The starting design is a 112-residue nanobody (VHH), modelled against a DUF1828 domain-containing protein from Companilactobacillus mishanensis. The target sequence may represent just one domain of that protein.

Target: MDEPEYLVFPFEIKDFGKIKMRLIRNKGMVTLSDEGKVQMYVKNNDISQSVISHFLEKYKVKQHGKELFVIVPENELKMAKDRLLQAILGILVN

Starting design: EVQLVESGGGLVQAGGSLRLSCVASGIDISGDLMAWYRQPPGNERDWVATITDDIPIYADSVKGRFTVSRDNAKNTLYLQMNSLEPEDTATYYCWDNIDEIWGQGTLVTVSS

The predicted pose of the binder on its target:
């Protein structure tokens, strides 16, 4: 099966849709990624990059291009998804 | 064992108020993203409110009427529901993001 693995959160934000995180497992590490969806929303809604930087720093979330992500050991997955989710919500609702 | 237990539901007249509680055991909910959901009879589960470390967030249908809060010392999430309407009739569930667990639900019935 080549189907990508996602975490889907059980709520929907107006004008954004459901929050999903791509989950990638590699050599005992996991990556959770928004696949650039937050930055797309930011562009369409004129949200300041300083707001984004604030929440990325607070929740220890990395950025590459448009992609927001965390990389952690597999045993830290539960905490990492919570950090990324809170960062995303902070950006979307601010 | 990790568990979320809701309470405080019941029958209330339209315009009334109820306060729901969700007591967590087996985990510390301080700083966790947690949420309230509701499932009206015969319908899908709908999001109601979320609490983060920073701010509460509400669905449009409850904004201004419902308040989510957390008491870390009691390891308890609350939902204060004011100005209740018959459309608020549902089973209310709490949810914790970290462990991805749901409570058993508490029934709220709002009569006209």
């Amino acid at each position: 099966m080549d189907e990508p693995e996602y975490l889907v959160f059980p709520f929907e934000i107006k004008d954004f849709g459901k929050i999903k995180m791509r989950l990638i497992r590699n050599k005992g590490m996991v990556t959770l990624s928004d696949e650039g969806k937050v930055q797309m929303y930011v562009k369409n809604n004129d949200i300041s990059q300083s707001v984004i930087s604030h929440f990325l720093e607070k929740y220890k979330v990395k950025q590459h291009g448009k992609e927001l992500f965390v990389i952690v050991p597999e045993n830290e997955l539960k905490m990492a998804k919570d950090r990324l989710l809170q960062a995303i919500l902070g950006i979307l609702v601010n | 064992e990790v568990q979320l237990v809701e309470s405080g539901g019941g029958l209330v007249q339209a315009g009334g108020s109820l306060r729901l509680s969700c007591v967590a055991s087996g985990i510390d909910i301080s700083g966790d993203l947690m949420a309230w959901y509701r499932q009206p009879p015969g319908n899908e589960r709908d999001w109601v409110a979320t609490i983060t470390d920073d701010i509460p967030i509400y669905a449009d249908s409850v904004k201004g009427r419902f308040t989510v809060s957390r008491d870390n010392a009691k390891n308890t999430l609350y939902l204060q529901m004011n100005s209740l309407e018959p459309e608020d009739t549902a089973t209310y569930y709490c949810w914790d993001n970290i462990d991805e667990i749901w409570g058993q639900g508490t029934l709220v019935t709002v009569s006209s």

Numbering is sequential along each chain rather than by an antibody scheme. The binder's CDR1 and CDR3 meet a helical stretch of the target running from Lys78 to Leu89, while CDR2 reaches target Lys58, Gln86, Leu89 and Val93. Framework residues cover the target loop containing Pro10, Phe11 and Lys14.

All structures and binding effects described here are computed, not measured. Each round mutates the baseline, the best design so far, and is compared with it.

## Round 1: Asn97

The mutation is asparagine 97 to glycine, in CDR3. The asparagine packs on target Phe9 and Leu85, hydrogen-bonds to Asp82 and makes a backbone hydrogen bond to Lys81.

Introduced into this binder, glycine is a major setback for predicted binding, and the baseline stands. No reliable pose emerges. Losing the side chain probably costs both packing and polar anchoring, and may loosen the loop.

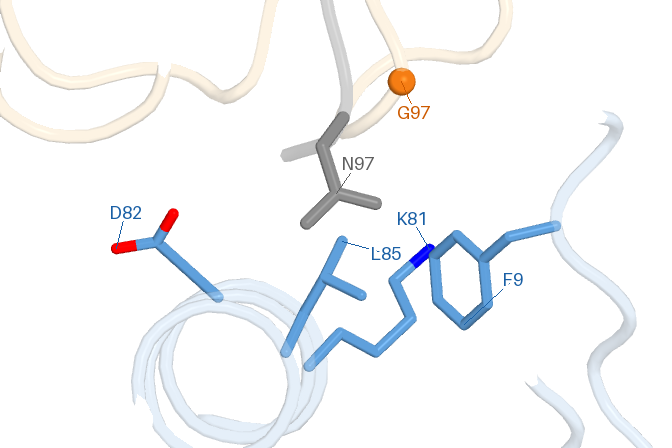
Asparagine 97 to glycine near target Phe9, Lys81, Asp82 and Leu85, with the old side chain gray, the new residue orange and the target blue. Each close-up shows one of several predicted models, with close polar atoms joined by dashes; the text goes by what most predictions agree on, which may be fewer bonds.

## Round 2: Leu33 and Glu100

Leucine 33 to arginine is paired with glutamate 100 to methionine. Leu33, in CDR1, lies against target Leu85, Gln86 and Leu89, with a backbone hydrogen bond to Asp82. Glu100, in CDR3, packs and forms a salt bridge with target Lys81.

The predicted effect on affinity is strongly detrimental, and both are discarded. The complex cannot be modelled with confidence. A charge among leucines and a lost salt bridge are both plausible causes.

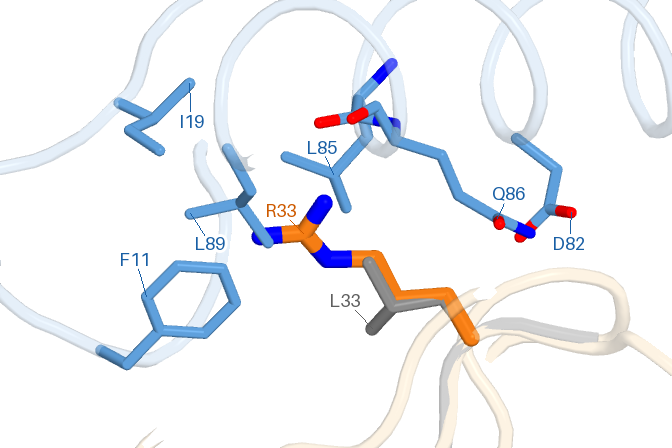
Leucine 33 to arginine, superimposed on the baseline pose, near target Phe11, Asp82, Leu85, Gln86 and Leu89.

## Round 3: Asp54 and Ile98

This round combines aspartate 54 to glutamate with isoleucine 98 to valine. Asp54, in CDR2, forms a salt bridge with target Lys58. Ile98, in CDR3, rests on target Lys78 and Asp82 and makes a backbone hydrogen bond to Lys81.

Owing to these mutations, the modelled complex strengthens, and both enter the baseline. Glu54 keeps the bridge, packs on target His54 and Lys58, and hydrogen-bonds to His54. Val98 retains the old contacts and adds target Met79, while binder Asp53 gains packing on Lys58. Glutamate's longer reach and valine's compact fit may each contribute.

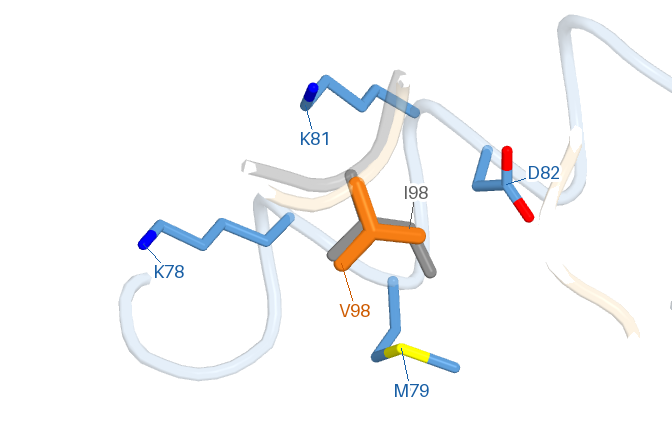
Isoleucine 98 to valine beside target Lys78, Met79, Lys81 and Asp82.

## Round 4: Asp32 and Asp53

The mutations are aspartate 32 to tyrosine and aspartate 53 to histidine. Asp32, in CDR1, sits near the like charge of target Asp82. Asp53, in CDR2, packs on target Lys58 and Tyr59, forms a salt bridge with Lys58 and makes a backbone hydrogen bond to Gln86.

Together they are a setback for predicted binding and are dropped. Tyr32 reaches target Met79, but His53 keeps only the backbone bond, and binder Glu54, Asn97 and Glu100 each lose some packing. The forfeited salt bridge may outweigh any relief of repulsion.

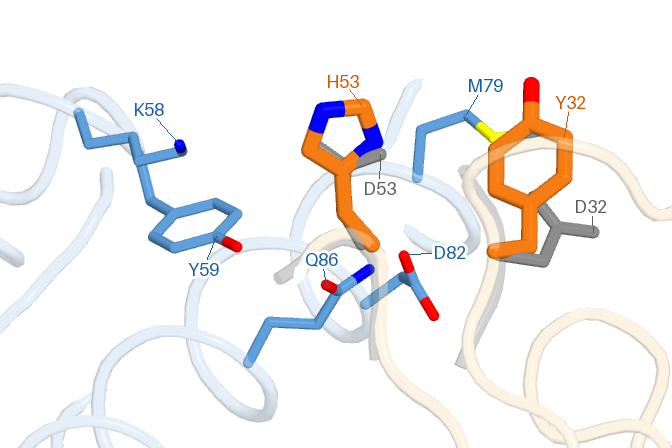
Aspartate 53 to histidine and aspartate 32 to tyrosine, with target Lys58, Tyr59, Met79, Asp82 and Gln86.

## Round 5: Thr52

Threonine 52 to isoleucine alters a CDR2 residue that packs on target Gln86.

The expected effect on affinity is severely detrimental, leaving the baseline unchanged. With no dependable pose, the cause is uncertain: isoleucine may be too bulky here, or the threonine hydroxyl may help shape the loop.

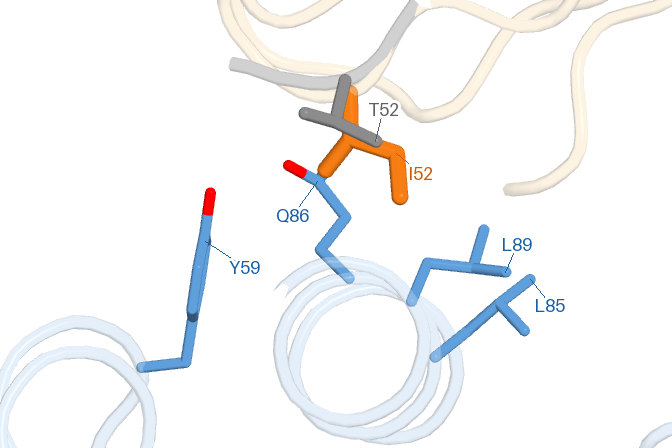
Threonine 52 to isoleucine, overlaid on the baseline pose, near target Tyr59, Leu85, Gln86 and Leu89.

## Round 6: Asp32

The single mutation is aspartate 32 to arginine, at the position close to negatively charged target Asp82.

Owing to this mutation, the complex is predicted to strengthen, and Arg32 joins the baseline. It only grazes target Asp82 and Gln86, and binder Glu100 loses its packing on Lys81. The gain therefore seems to come from replacing repulsion with a compatible charge, without any firm new contact.

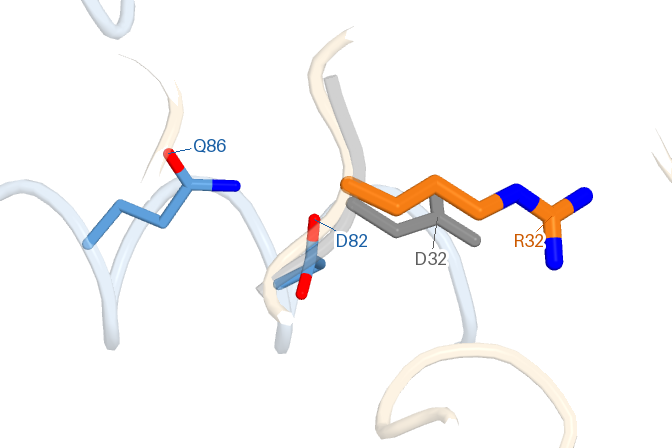
Aspartate 32 to arginine near target Asp82 and Gln86.

## Round 7: Leu33 and Ile57

Leucine 33 to glutamine accompanies isoleucine 57 to valine. In this baseline Leu33 contacts target Phe11, Leu85 and Gln86 and keeps its backbone bond to Asp82. Ile57, in CDR2, covers target Leu89 and Val93.

Introduced into this binder, the pair is a large setback for computed binding and is rejected. No convincing pose is found. Both mutations reduce hydrophobic surface facing nonpolar target residues, so either could be responsible.

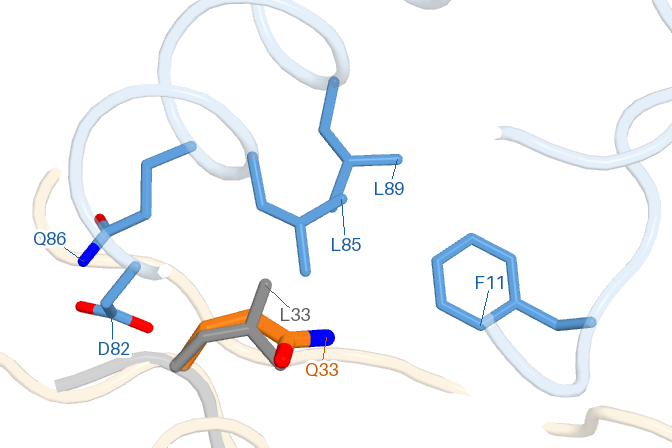
Leucine 33 to glutamine near target Phe11, Asp82, Leu85, Gln86 and Leu89.

## Round 8: Thr52 and Glu54

This round joins threonine 52 to valine with glutamate 54 to leucine. Thr52 rests on target Gln86, while Glu54 engages target His54 and Lys58 through packing and polar bonds.

The predicted effect on affinity is detrimental, and neither is kept. Val52 touches both Gln86 and Leu89, but Leu54 finds no lasting contact, and binder Asp53 loses its packing on Tyr59 and backbone bond to Gln86. Leucine cannot replace glutamate's polar interactions, although the missing threonine hydroxyl may also matter.

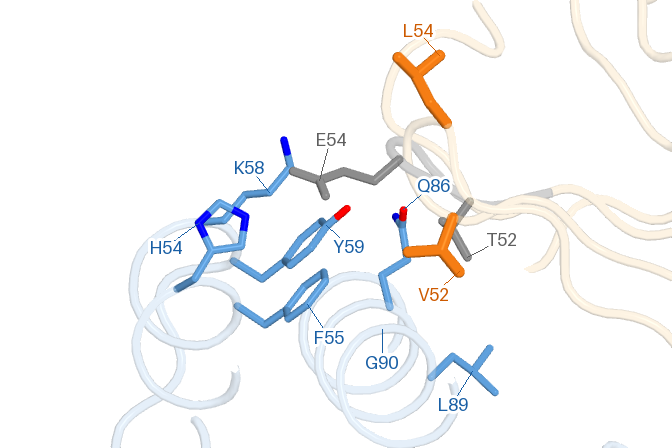
Threonine 52 to valine and glutamate 54 to leucine, with target His54, Lys58, Tyr59, Gln86 and Leu89.

## Round 9: Ile55

Isoleucine 55 to phenylalanine enlarges a CDR2 residue that only brushes target Leu89, Gly90 and Val93.

With this mutation, the modelled complex holds about as well as before, and the baseline retains isoleucine. Phe55 packs on all three residues, but binder Asp53 loses packing on Lys58 and Tyr59, as does Glu54 on His54. The gains and losses appear to cancel.

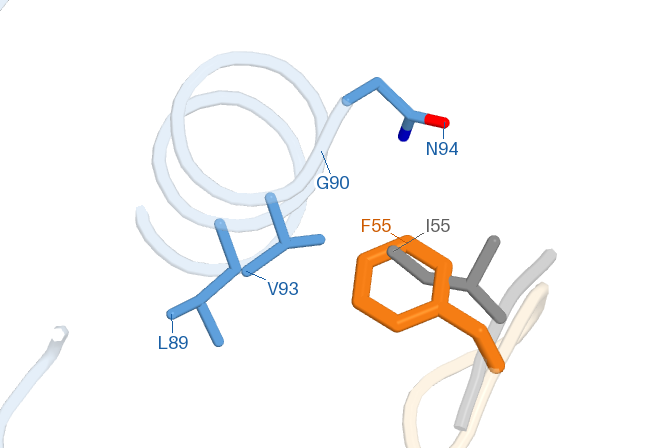
Isoleucine 55 to phenylalanine beside target Leu89, Gly90, Val93 and Asn94.

## Round 10: Asp53 and Ile57

The mutations are aspartate 53 to asparagine and isoleucine 57 to leucine. Asp53 engages target Lys58, Tyr59 and Gln86, and Ile57 lies on target Leu89 and Val93.

The combination is a setback for predicted binding and is set aside. Leu57 preserves the packing. Asn53 adds a hydrogen bond to Gln86 but leaves Lys58 and Tyr59. Binder Glu54 trades His54 for a hydrogen bond to Tyr59, and Thr52 loses its packing on Gln86. As in round 4, the lost charge at position 53 is a likely but unisolated cause.

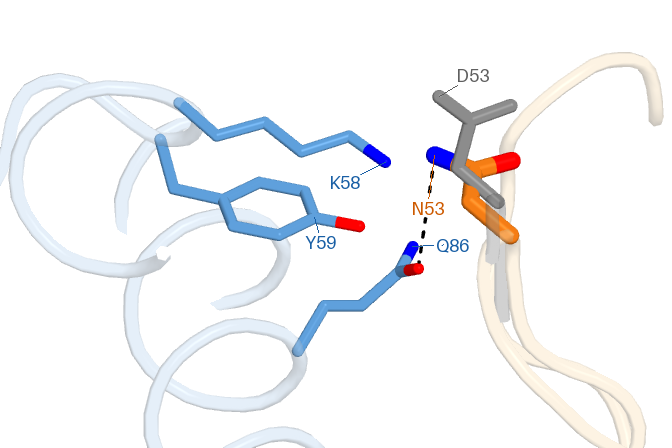
Aspartate 53 to asparagine near target Lys58, Tyr59 and Gln86.

## Round 11: Thr50

Threonine 50 to isoleucine changes a CDR2 residue lying against target Phe11.

The predicted effect on affinity is strongly beneficial, and Ile50 enters the baseline. It packs on the same ring, which a larger nonpolar side chain probably covers better. Binder Trp47 gains a hydrogen bond to the backbone of target Glu12, and binder Asp60 regains a salt bridge with Lys14 seen in the starting design, although Glu54 loses its bridge to Lys58.

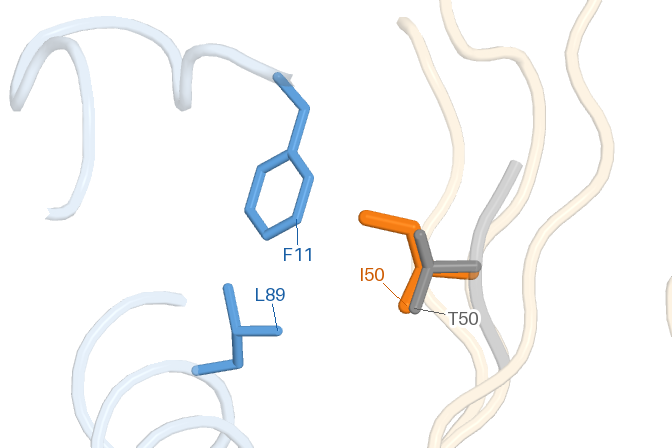
Threonine 50 to isoleucine beside target Phe11 and Leu89.

## Round 12: Arg32 and Leu33

Arginine 32 to glutamate is combined with leucine 33 to aspartate. Arg32 skims target Asp82 and Gln86, while Leu33 packs on Leu85 and Gln86 and makes its backbone bond to Asp82.

Owing to these mutations, the complex is predicted to weaken sharply, and the baseline stands. No trustworthy pose remains. Two acids near target Asp82, one replacing a hydrophobic contact, probably bring both repulsion and a cost for burying charge.

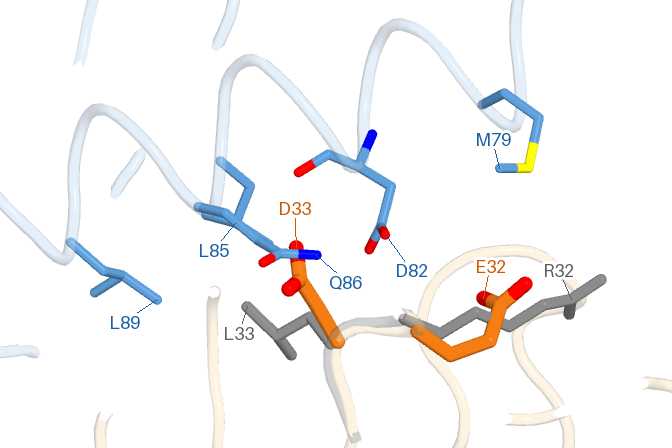
Leucine 33 to aspartate and arginine 32 to glutamate, placed on the baseline pose, near target Asp82, Leu85, Gln86 and Leu89.

## Round 13: Gly31 and Leu33

This round pairs glycine 31 to asparagine with leucine 33 to asparagine. Gly31, in CDR1, makes a backbone hydrogen bond to target Gln86, and Leu33 contacts Asp82, Leu85 and Gln86.

Introduced together, they are a major setback for predicted binding and are discarded. Asn31 keeps the backbone bond, Asn33 adds hydrogen bonds and packing with Asp82, and several CDR2 contacts rearrange. These contacts do not readily explain the loss. Burying a polar amide at position 33 may be costly, or position 31 may need glycine's flexibility.

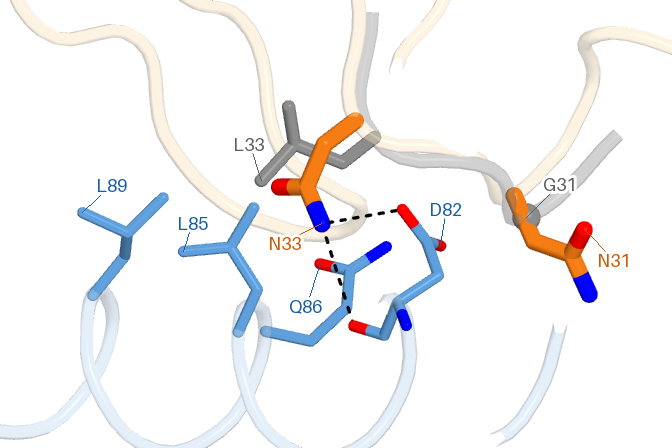
Leucine 33 to asparagine and glycine 31 to asparagine, with target Asp82, Leu85, Gln86 and Leu89.

## Round 14: Arg32 and Val98

The mutations are arginine 32 to glycine and valine 98 to asparagine. Arg32 lies loosely by target Asp82 and Gln86. Val98 packs on target Lys78, Met79 and Asp82, with a backbone bond to Lys81.

The computed effect on affinity is highly detrimental, and neither is adopted. Gly32 remains marginal, while Asn98 keeps Lys81 and Asp82 but loses Lys78 and Met79. Reduced nonpolar packing and the missing positive charge could both contribute.

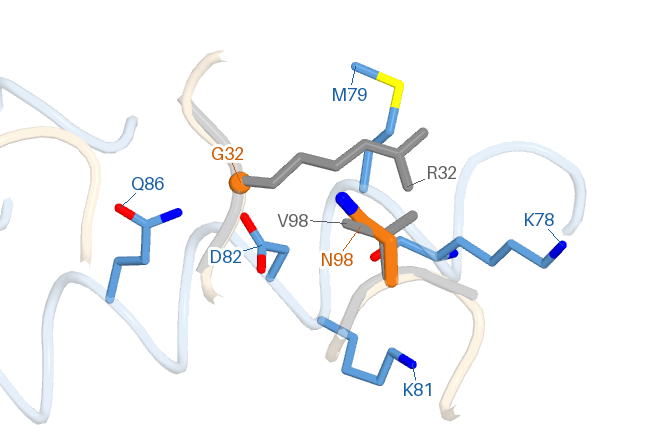
Valine 98 to asparagine and arginine 32 to glycine, with target Lys78, Met79, Lys81, Asp82 and Gln86.

## Round 15: Asp99

Aspartate 99 to glycine replaces a CDR3 residue that forms a salt bridge with target Lys78.

Owing to this mutation, the modelled complex weakens, so Asp99 stays. Glycine makes no stable target contact, which suggests that the bridge is useful, though added loop flexibility may play a part.

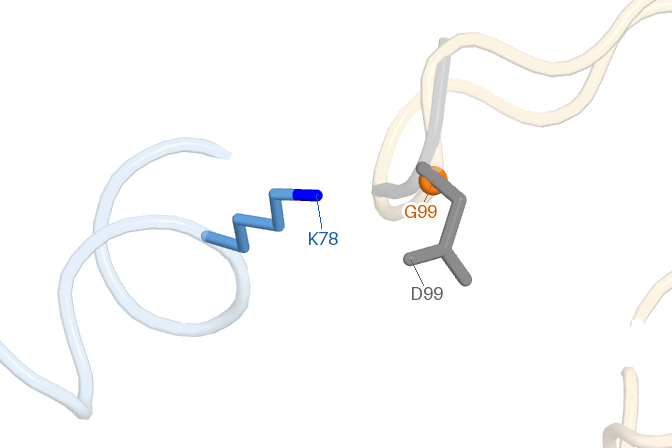
Aspartate 99 to glycine near target Lys78.

## Round 16: Glu100

Glutamate 100 to aspartate shortens the side chain that forms a salt bridge with target Lys81.

Introduced into this binder, aspartate is a roughly neutral change for predicted binding, and the baseline keeps glutamate. Asp100 scarcely reaches Lys81, so the direct bridge seems dispensable, at least while a negative charge remains nearby.

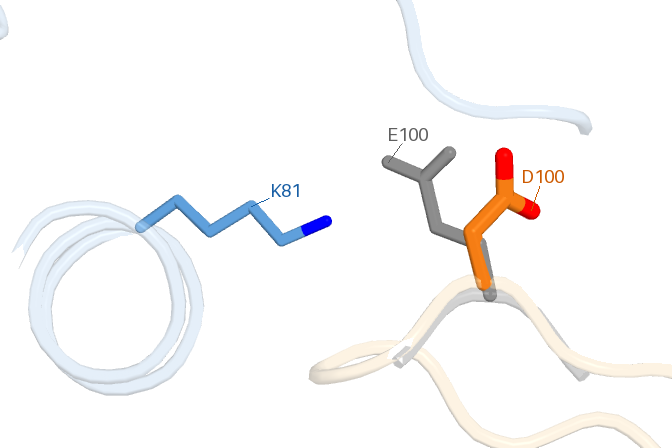
Glutamate 100 to aspartate near target Lys81.

## The resulting design and the target's preferences

The best design is the baseline from round 11, carrying Arg32, Ile50, Glu54 and Val98. Its interface is modelled with confidence, and it is predicted to bind far better than the starting design.

Final design: EVQLVESGGGLVQAGGSLRLSCVASGIDISGRLMAWYRQPPGNERDWVAIITDEIPIYADSVKGRFTVSRDNAKNTLYLQMNSLEPEDTATYYCWDNVDEIWGQGTLVTVSS

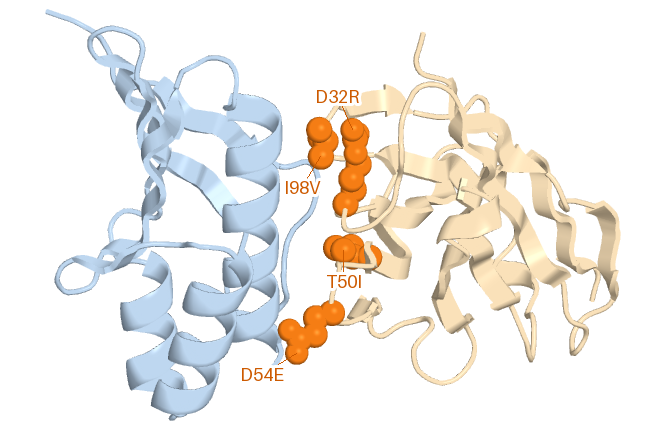
The final complex, with the target pale blue, the binder pale orange and the side chains that differ from the start as orange spheres.

The predictions favor nonpolar side chains over the target's hydrophobic surface: binder Ile50 on Phe11, Leu33 on Leu85, Ile57 on Leu89 and Val93, and Val98 by Met79. Ile50 has the clearest support, since the others were changed only in pairs. Binder Tyr37, Trp47 and Trp95 also cover target Pro10 and Phe11 but remain untested.

Around this core, the predictions favor complementary charge: binder Asp53 and Glu54 toward target Lys58 and His54, Asp99 toward Lys78, and arginine over aspartate at position 32, near Asp82. Position 100 accepts either acid, while Asn97 appears to anchor CDR3 through both packing and hydrogen bonding.

They argue against glycine at binder positions 97 and 99, isoleucine at 52, and polar or charged residues at 33, where every such variant fares far worse, though always alongside a second mutation. Extra contacts alone, as with Phe55 or Asn33, do not ensure better predicted binding.